Researcher: The target is the cellobiose-specific PTS system IIA component from Bacillota.

Target sequence: MITEEMKEQFNEQSMLMILHAGDAREKVNEALDQAMTGAYNTAAELIKEAKENINKSHKIQTVQVQKEAKEEAYYYSMLFAHAQDTLMTVQSEYNITKKLIPLLERLEQKINEIA

Starting minibinder: RNFSKREKRQIVDALFESGAIDADQRRELLELAEAPPGEHDAEFFFLLLSDGASSRRGRKIIRKYLFQ

Modelled complex:
């Protein structure tokens, strides 16, 4: 059985998931910007910070899923659905950008070898 | 907890004044904020986070009003 207080906490945690995911997205975007200027070490540091924020968001998701399973209380929240969508899209952006940074560095090396 | 119309308007206006949301987004959020407390809270916060949490400035404001 889910109470009004449990619904409120669930929605508050969903909002926090979104905020942590947003912070991670900002770091991913900053990392790509730095890599585009050739600042590859700085970009790598920003990617690590993005991962920390993704982990904070993911931990909240995991706790909420486990509470629902343990209590057998099913509660659909459009805010939680949005939080999951936000986290998943940020994870995808992170995964792609993490690969793009070393690719950009490799391409710069090849260009420098030609020039 | 239920957020009052005044609390919702304060958050929306802060986001707008900061530039985190535009005038159309502000109008839409204020329409939801005028609902009786608790009736459209899910829709209000869904749109608030969708529009306002995309920028660092918007996330800072949302944290301030909802979590501090």
């Amino acid at each position: 059985m889910i109470t009004e207080e449990m619904k409120e906490q669930f929605n508050e945690q969903s909002m926090l998931m979104i905020l942590h995911a947003g912070d991670a997205r900002e770091k991913v975007n900053e990392a790509l910007d730095q890599a585009m200027t050739g600042a590859y070490n700085t970009a790598a540091e920003l990617i690590k910070e993005a991962k920390e924020n993704i982990n904070k968001s993911h931990k909240i998701q995991t706790v909420q899923v486990q509470k629902e399973a343990k209590e057998e209380a099913y509660y659909y929240s459009m805010l939680f659905a949005h939080a999951q969508d936000t986290l998943m899209t940020v994870q995808s952006e992170y995964n792609i950008t993490k690969k793009l940074i070393p690719l950009l560095e490799r391409l710069e090396q090849k260009i420098n070898e030609i020039a | 907890r239920n957020f009052s119309k005044r609390e919702k308007r304060q958050i929306v206006d802060a986001l707008f004044e900061s530039g985190a949301i535009d005038a159309d987004q502000r109008r839409e959020l204020l329409e939801l904020a005028e609902a009786p407390p608790g009736e459209h809270d899910a829709e209000f916060f869904f749109l608030l986070l969708s529009d306002g949490a995309s920028s660092r400035r918007g996330r800072k404001i949302i944290r301030k009003y909802l979590f501090q």

Modeller: All structures and outcomes here are computed, and none has been confirmed by experiment.

Researcher: Is the binder's F45W+S50Q variant predicted to bind worse?

Modeller: Yes, worse. The binder's Phe45 rests against the target's Met15, while Ser50 grazes the target's His82. Both swaps add bulk to helix 3 and may crowd the interface, but the variant has no reliable placement to show this.

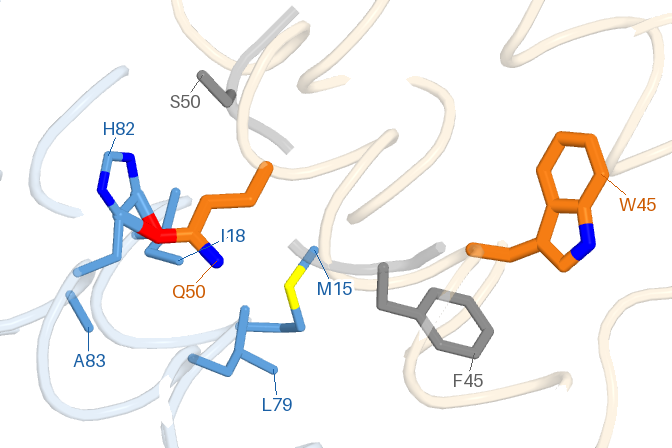
F45W+S50Q near the target's Met15 and His82, with old side chains gray, new ones orange and target residues blue. Here and below, any dashes link polar atoms that lie close in one sampled model; the text counts only contacts that most of the models share.

Researcher: After R1F+F46V, does predicted binding go down?

Modeller: No, it stays about level, so neither swap is kept. Binder residue 1 trades a backbone hydrogen bond to the target's Glu8 for packing on Glu12 and Met15. Val46 keeps the target's Met78 but exchanges His82 for Leu79. Gains and losses may cancel.

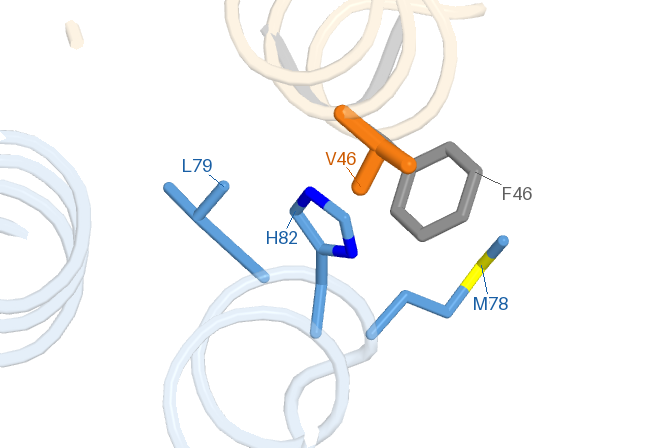
F46V beside the target's Met78, Leu79 and His82.

Researcher: Is F46Y+L49A a poorer binder than the starting design?

Modeller: No, it is predicted to be better and becomes the parent. Tyr46 keeps the ring's contacts with the target's Met78 and His82, and Ala49, like the leucine, meets the target's Met15 and Ile18. The binder's Ile62 now reaches Met15 too. The smaller alanine may let the helices settle closer, though neither swap is tested alone.

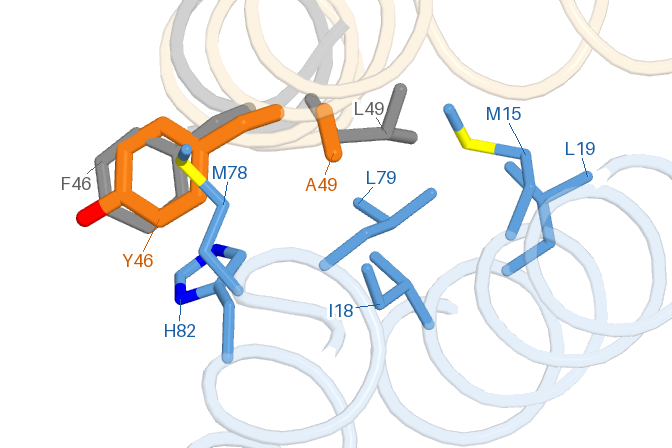
F46Y+L49A with the target's Met15, Ile18, Met78 and His82.

Researcher: Is R1N+R59S expected to bind worse than this parent?

Modeller: Yes, far worse, with no dependable placement. In the parent, Arg1's backbone bonds to the target's Glu8. Arg59, on binder helix 4, lies against the target's Leu19 and Gly22, hydrogen-bonds to Gly22's backbone and forms salt bridges with Asp23 and Glu26. Serine lacks both its reach and its charge, which could explain the drop.

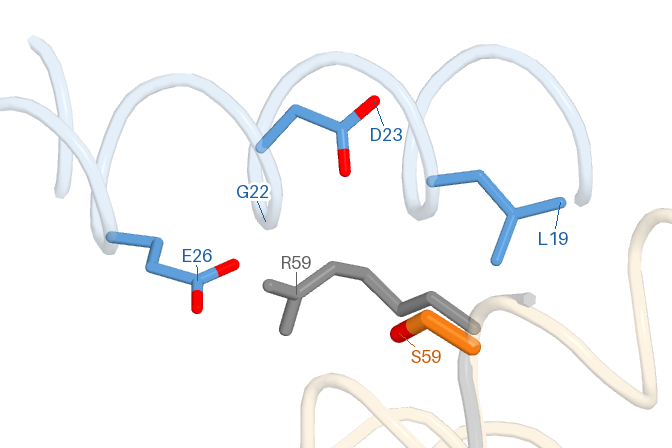
R59S facing the target's Leu19, Gly22, Asp23 and Glu26.

Researcher: Does modelled binding fall after R59A+L66V?

Modeller: Yes, steeply, and the binder's position is again uncertain. Alanine cannot make Arg59's salt bridges, and valine shortens the side chain that meets the target's Met15. Either could contribute.

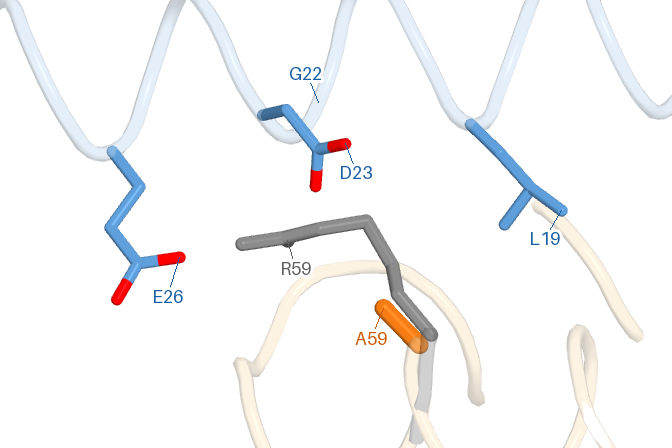
R59A near the target's Asp23 and Glu26.

Researcher: Is N2V+F3Y a poorer binder than the parent?

Modeller: No, the prediction is about equivalent, and the parent stays. Binder loop residue 2 bonds to the target's Glu8 through its backbone, which valine does as well as asparagine. Either ring at position 3 only brushes the target's Glu12.

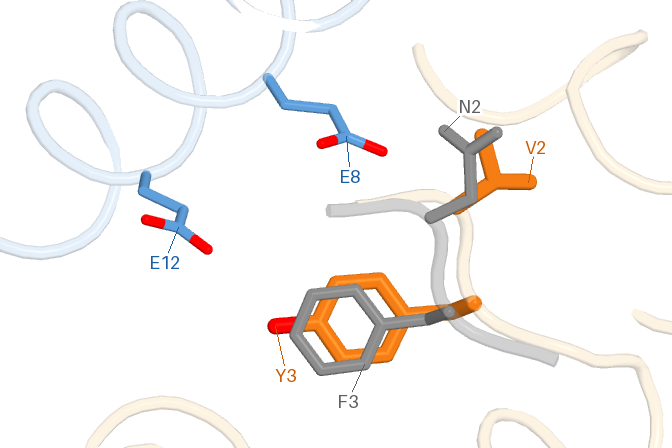
N2V+F3Y beside the target's Glu8 and Glu12.

Researcher: Should we expect R56K+R59E to bind worse?

Modeller: Yes, far worse, and it finds no convincing pose. The parent's Arg56 leans on the target's Glu26, and lysine preserves its charge. Glutamate at 59, however, would put a negative charge by the target's Asp23 and Glu26, so repulsion is a plausible cause.

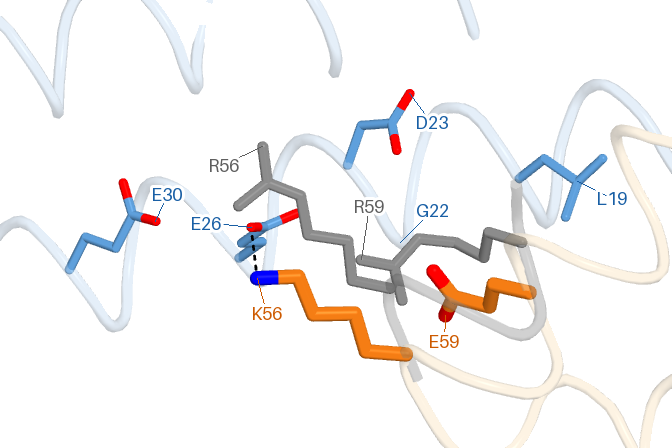
R56K+R59E facing the target's Asp23, Glu26 and Glu30.

Researcher: After R1S+A42Q, does computed binding go down?

Modeller: No, it goes up, and both swaps carry forward. Ser1 loses the backbone bond to the target's Glu8 and only skims Glu8 and Glu12. Ala42 has no lasting contact, whereas Gln42 hydrogen-bonds to the target's Tyr75 and the backbones of Tyr76 and Met78. Its longer, polar side chain seems suited to that loop edge and is the likelier source of the gain.

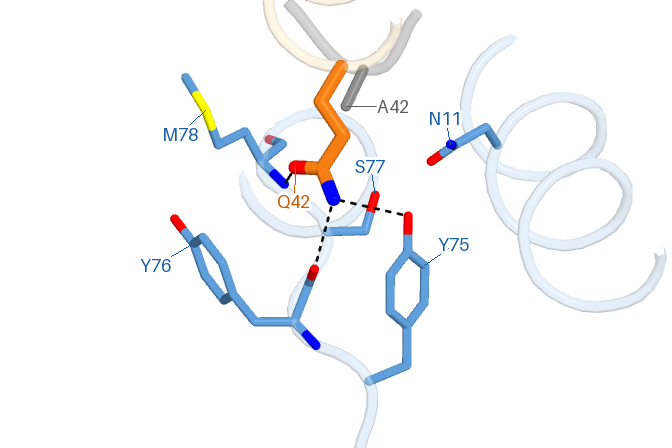
A42Q beside the target's Tyr75, Tyr76 and Met78.

Researcher: Is E28R+F45M a poorer binder than that parent?

Modeller: No, it is predicted to be far better and takes over. Binder residue 45 shifts from the target's Met15 to Leu79, perhaps because flexible methionine fits more easily than a ring. The binder's first residues gain contacts with the target's Glu8, while Gln42 and Phe67 lose some of theirs. Residue 28, on helix 2, makes no steady contact either way. These changes don't fully explain so large a gain.

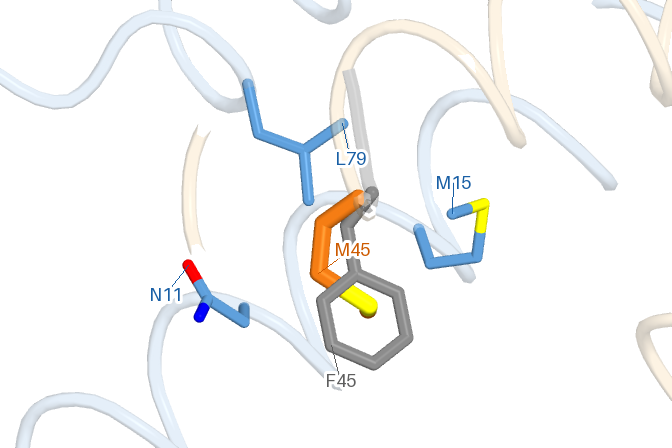
F45M near the target's Met15 and Leu79.

Researcher: Is L48M+R59Q predicted to bind worse?

Modeller: Yes, far worse. Binder residue 48 just grazes the target's Met15 before and after. Gln59 still touches the target's Leu19 but loses Gly22 and the salt bridges to Asp23 and Glu26. The binder's Ala49 and Ile62 also lose packing. A neutral amide seems a poor substitute beside those acids.

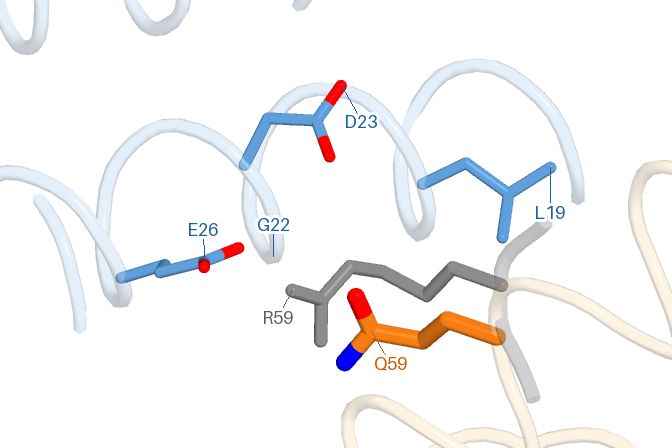
R59Q with the target's Leu19, Asp23 and Glu26.

Researcher: Does predicted binding drop after Y46I+L66Y?

Modeller: Yes, it drops. Ile46 keeps the target's Met78 but leaves His82 for Leu79. Leu66 touches the target's Glu12, Met15 and Leu16, while the bulkier tyrosine retains only Met15. Valine made a similar shift at 46 in a level variant, so Tyr66 may bear much of the cost.

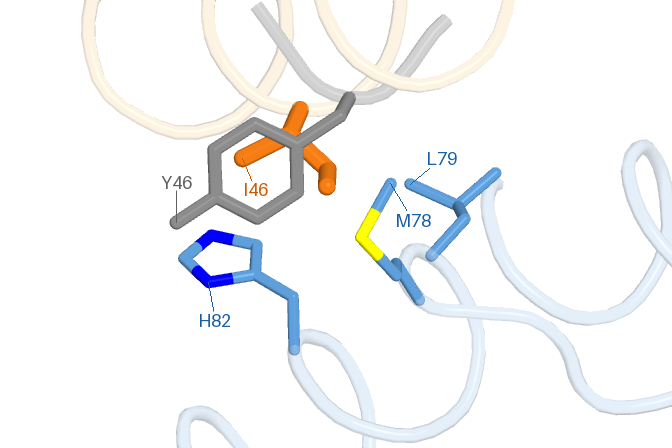
Y46I beside the target's Met78, Leu79 and His82.

Researcher: Is R59S+F67M a poorer binder than the parent?

Modeller: Yes, poorer in the prediction. Ser59 gives up the salt bridges and scarcely reaches the target's Leu19. Met67 only brushes the target's Leu16, where Phe67 sits snugly. The missing arginine is again a likely cause.

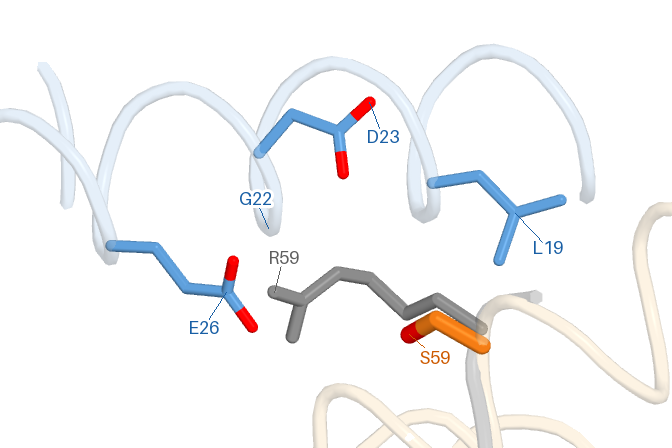
R59S near the target's Leu19, Asp23 and Glu26.

Researcher: Is N2V+D22T expected to bind worse?

Modeller: No, better, and it becomes the parent. Asn2 hydrogen-bonds to the target's Asn11 and Glu8 backbone, whereas Val2 packs against Glu8, Asn11 and Glu12. The binder's Met45 gains the target's Met15, and Gln42 regains its bond to Met78's backbone. Binder loop residue 22 has no steady contact before or after. Since N2V appeared earlier in a level variant, the gain may depend on the new surroundings or on Thr22.

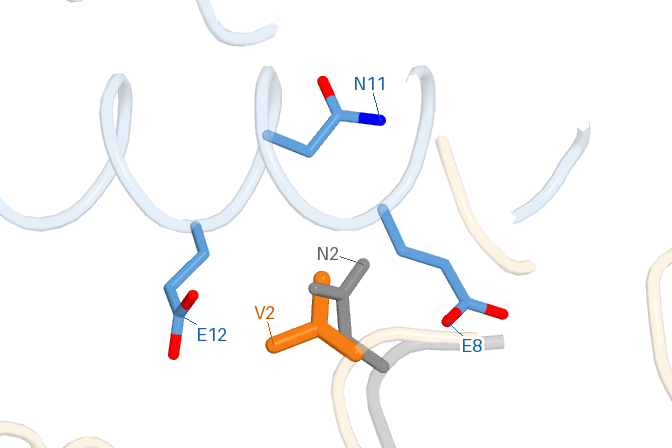
N2V with the target's Glu8, Asn11 and Glu12.

Researcher: After Y46S+L66K, does modelled binding go down?

Modeller: Yes, it goes down. Ser46 loses the target's Met78 and His82 and hardly reaches Leu79. Lys66 leaves the target's Met15 for a salt bridge with Glu12. That bridge apparently cannot repay the lost nonpolar packing.

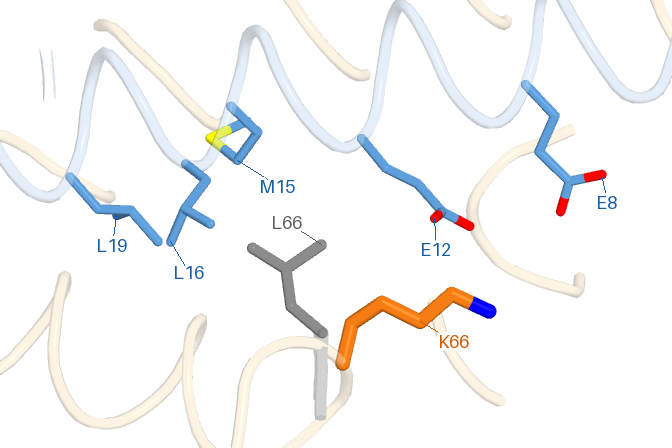
L66K near the target's Glu12 and Met15.

Researcher: Is R59K+R63Q a poorer binder than the parent?

Modeller: Yes, it is predicted to be far poorer. Lys59 keeps the packing and the salt bridges to the target's Asp23 and Glu26. Gln63 stays on the target's Leu19, but its salt bridge to Asp23 becomes a hydrogen bond. The contacts change little for such a fall. Arginine's broad charged tip at 59, the charge at 63, or both may matter.

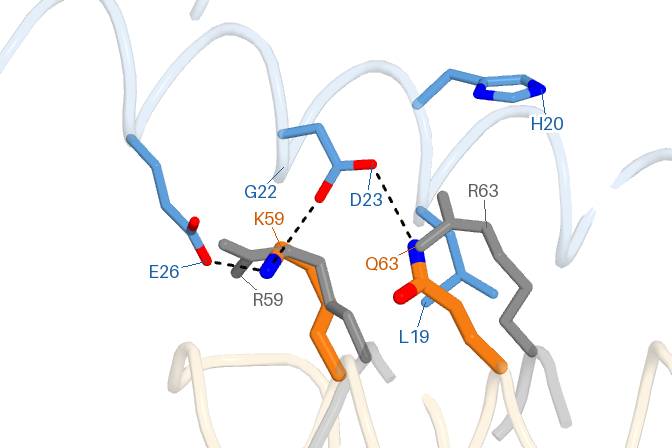
R59K+R63Q facing the target's Leu19, Asp23 and Glu26.

Researcher: Is G19D+F67N predicted to bind worse?

Modeller: No, about equally, so the parent stays. Binder loop residue 19 makes no lasting contact in either form. Asn67 loses the phenylalanine's contact with the target's Leu16, which suggests that contact is dispensable here.

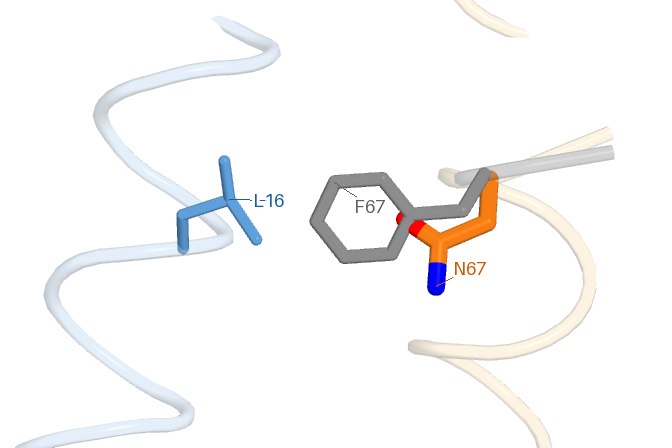
F67N beside the target's Leu16.

Researcher: Which design is best overall?

Modeller: The one carrying R1S+N2V+D22T+E28R+A42Q+F45M+F46Y+L49A. It is predicted to bind far better than the start, and its modelled interface is confident.

Final sequence: SVFSKREKRQIVDALFESGAITADQRRRLLELAEAPPGEHDQEFMYLLASDGASSRRGRKIIRKYLFQ

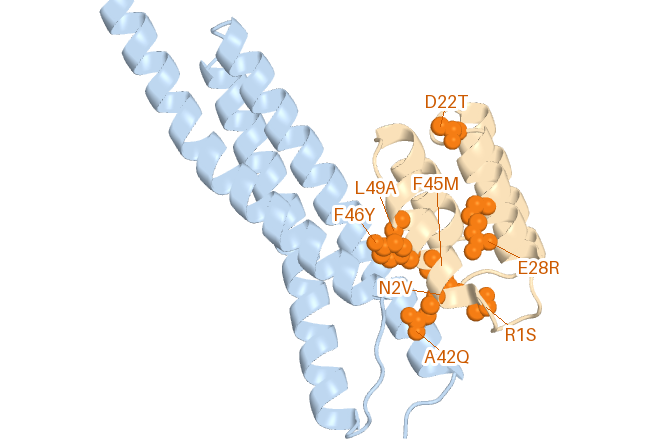
The final complex, with the target pale blue, the binder pale orange and side chains that differ from the start as orange spheres.

Researcher: What does this target want from a binder?

Modeller: The predictions favor arginines on helix 4, at 56, 59 and 63, facing the target's Asp23, Glu26 and Glu30. The evidence is strongest for Arg59: every variant replacing it fares worse, even with lysine.

They also favor nonpolar cover for the target's Met15, Ile18, Leu19 and Leu79, supplied by flexible Met45, small Ala49, Leu48, Ile62 and Leu66, with the Tyr46 ring on the target's Met78 and His82. At the edges, the binder's Gln42 offers hydrogen bonds to the backbone of the target's Tyr76 and Met78, and Val2 lies against Glu8, Asn11 and Glu12. Binder positions 3 and 67 look more tolerant.

The predictions argue against neutral or acidic residues at 59, extra bulk at 45 and 50 together, and giving up packing at 46 and 66. Because every variant pairs its swaps, each single-position preference remains an inference.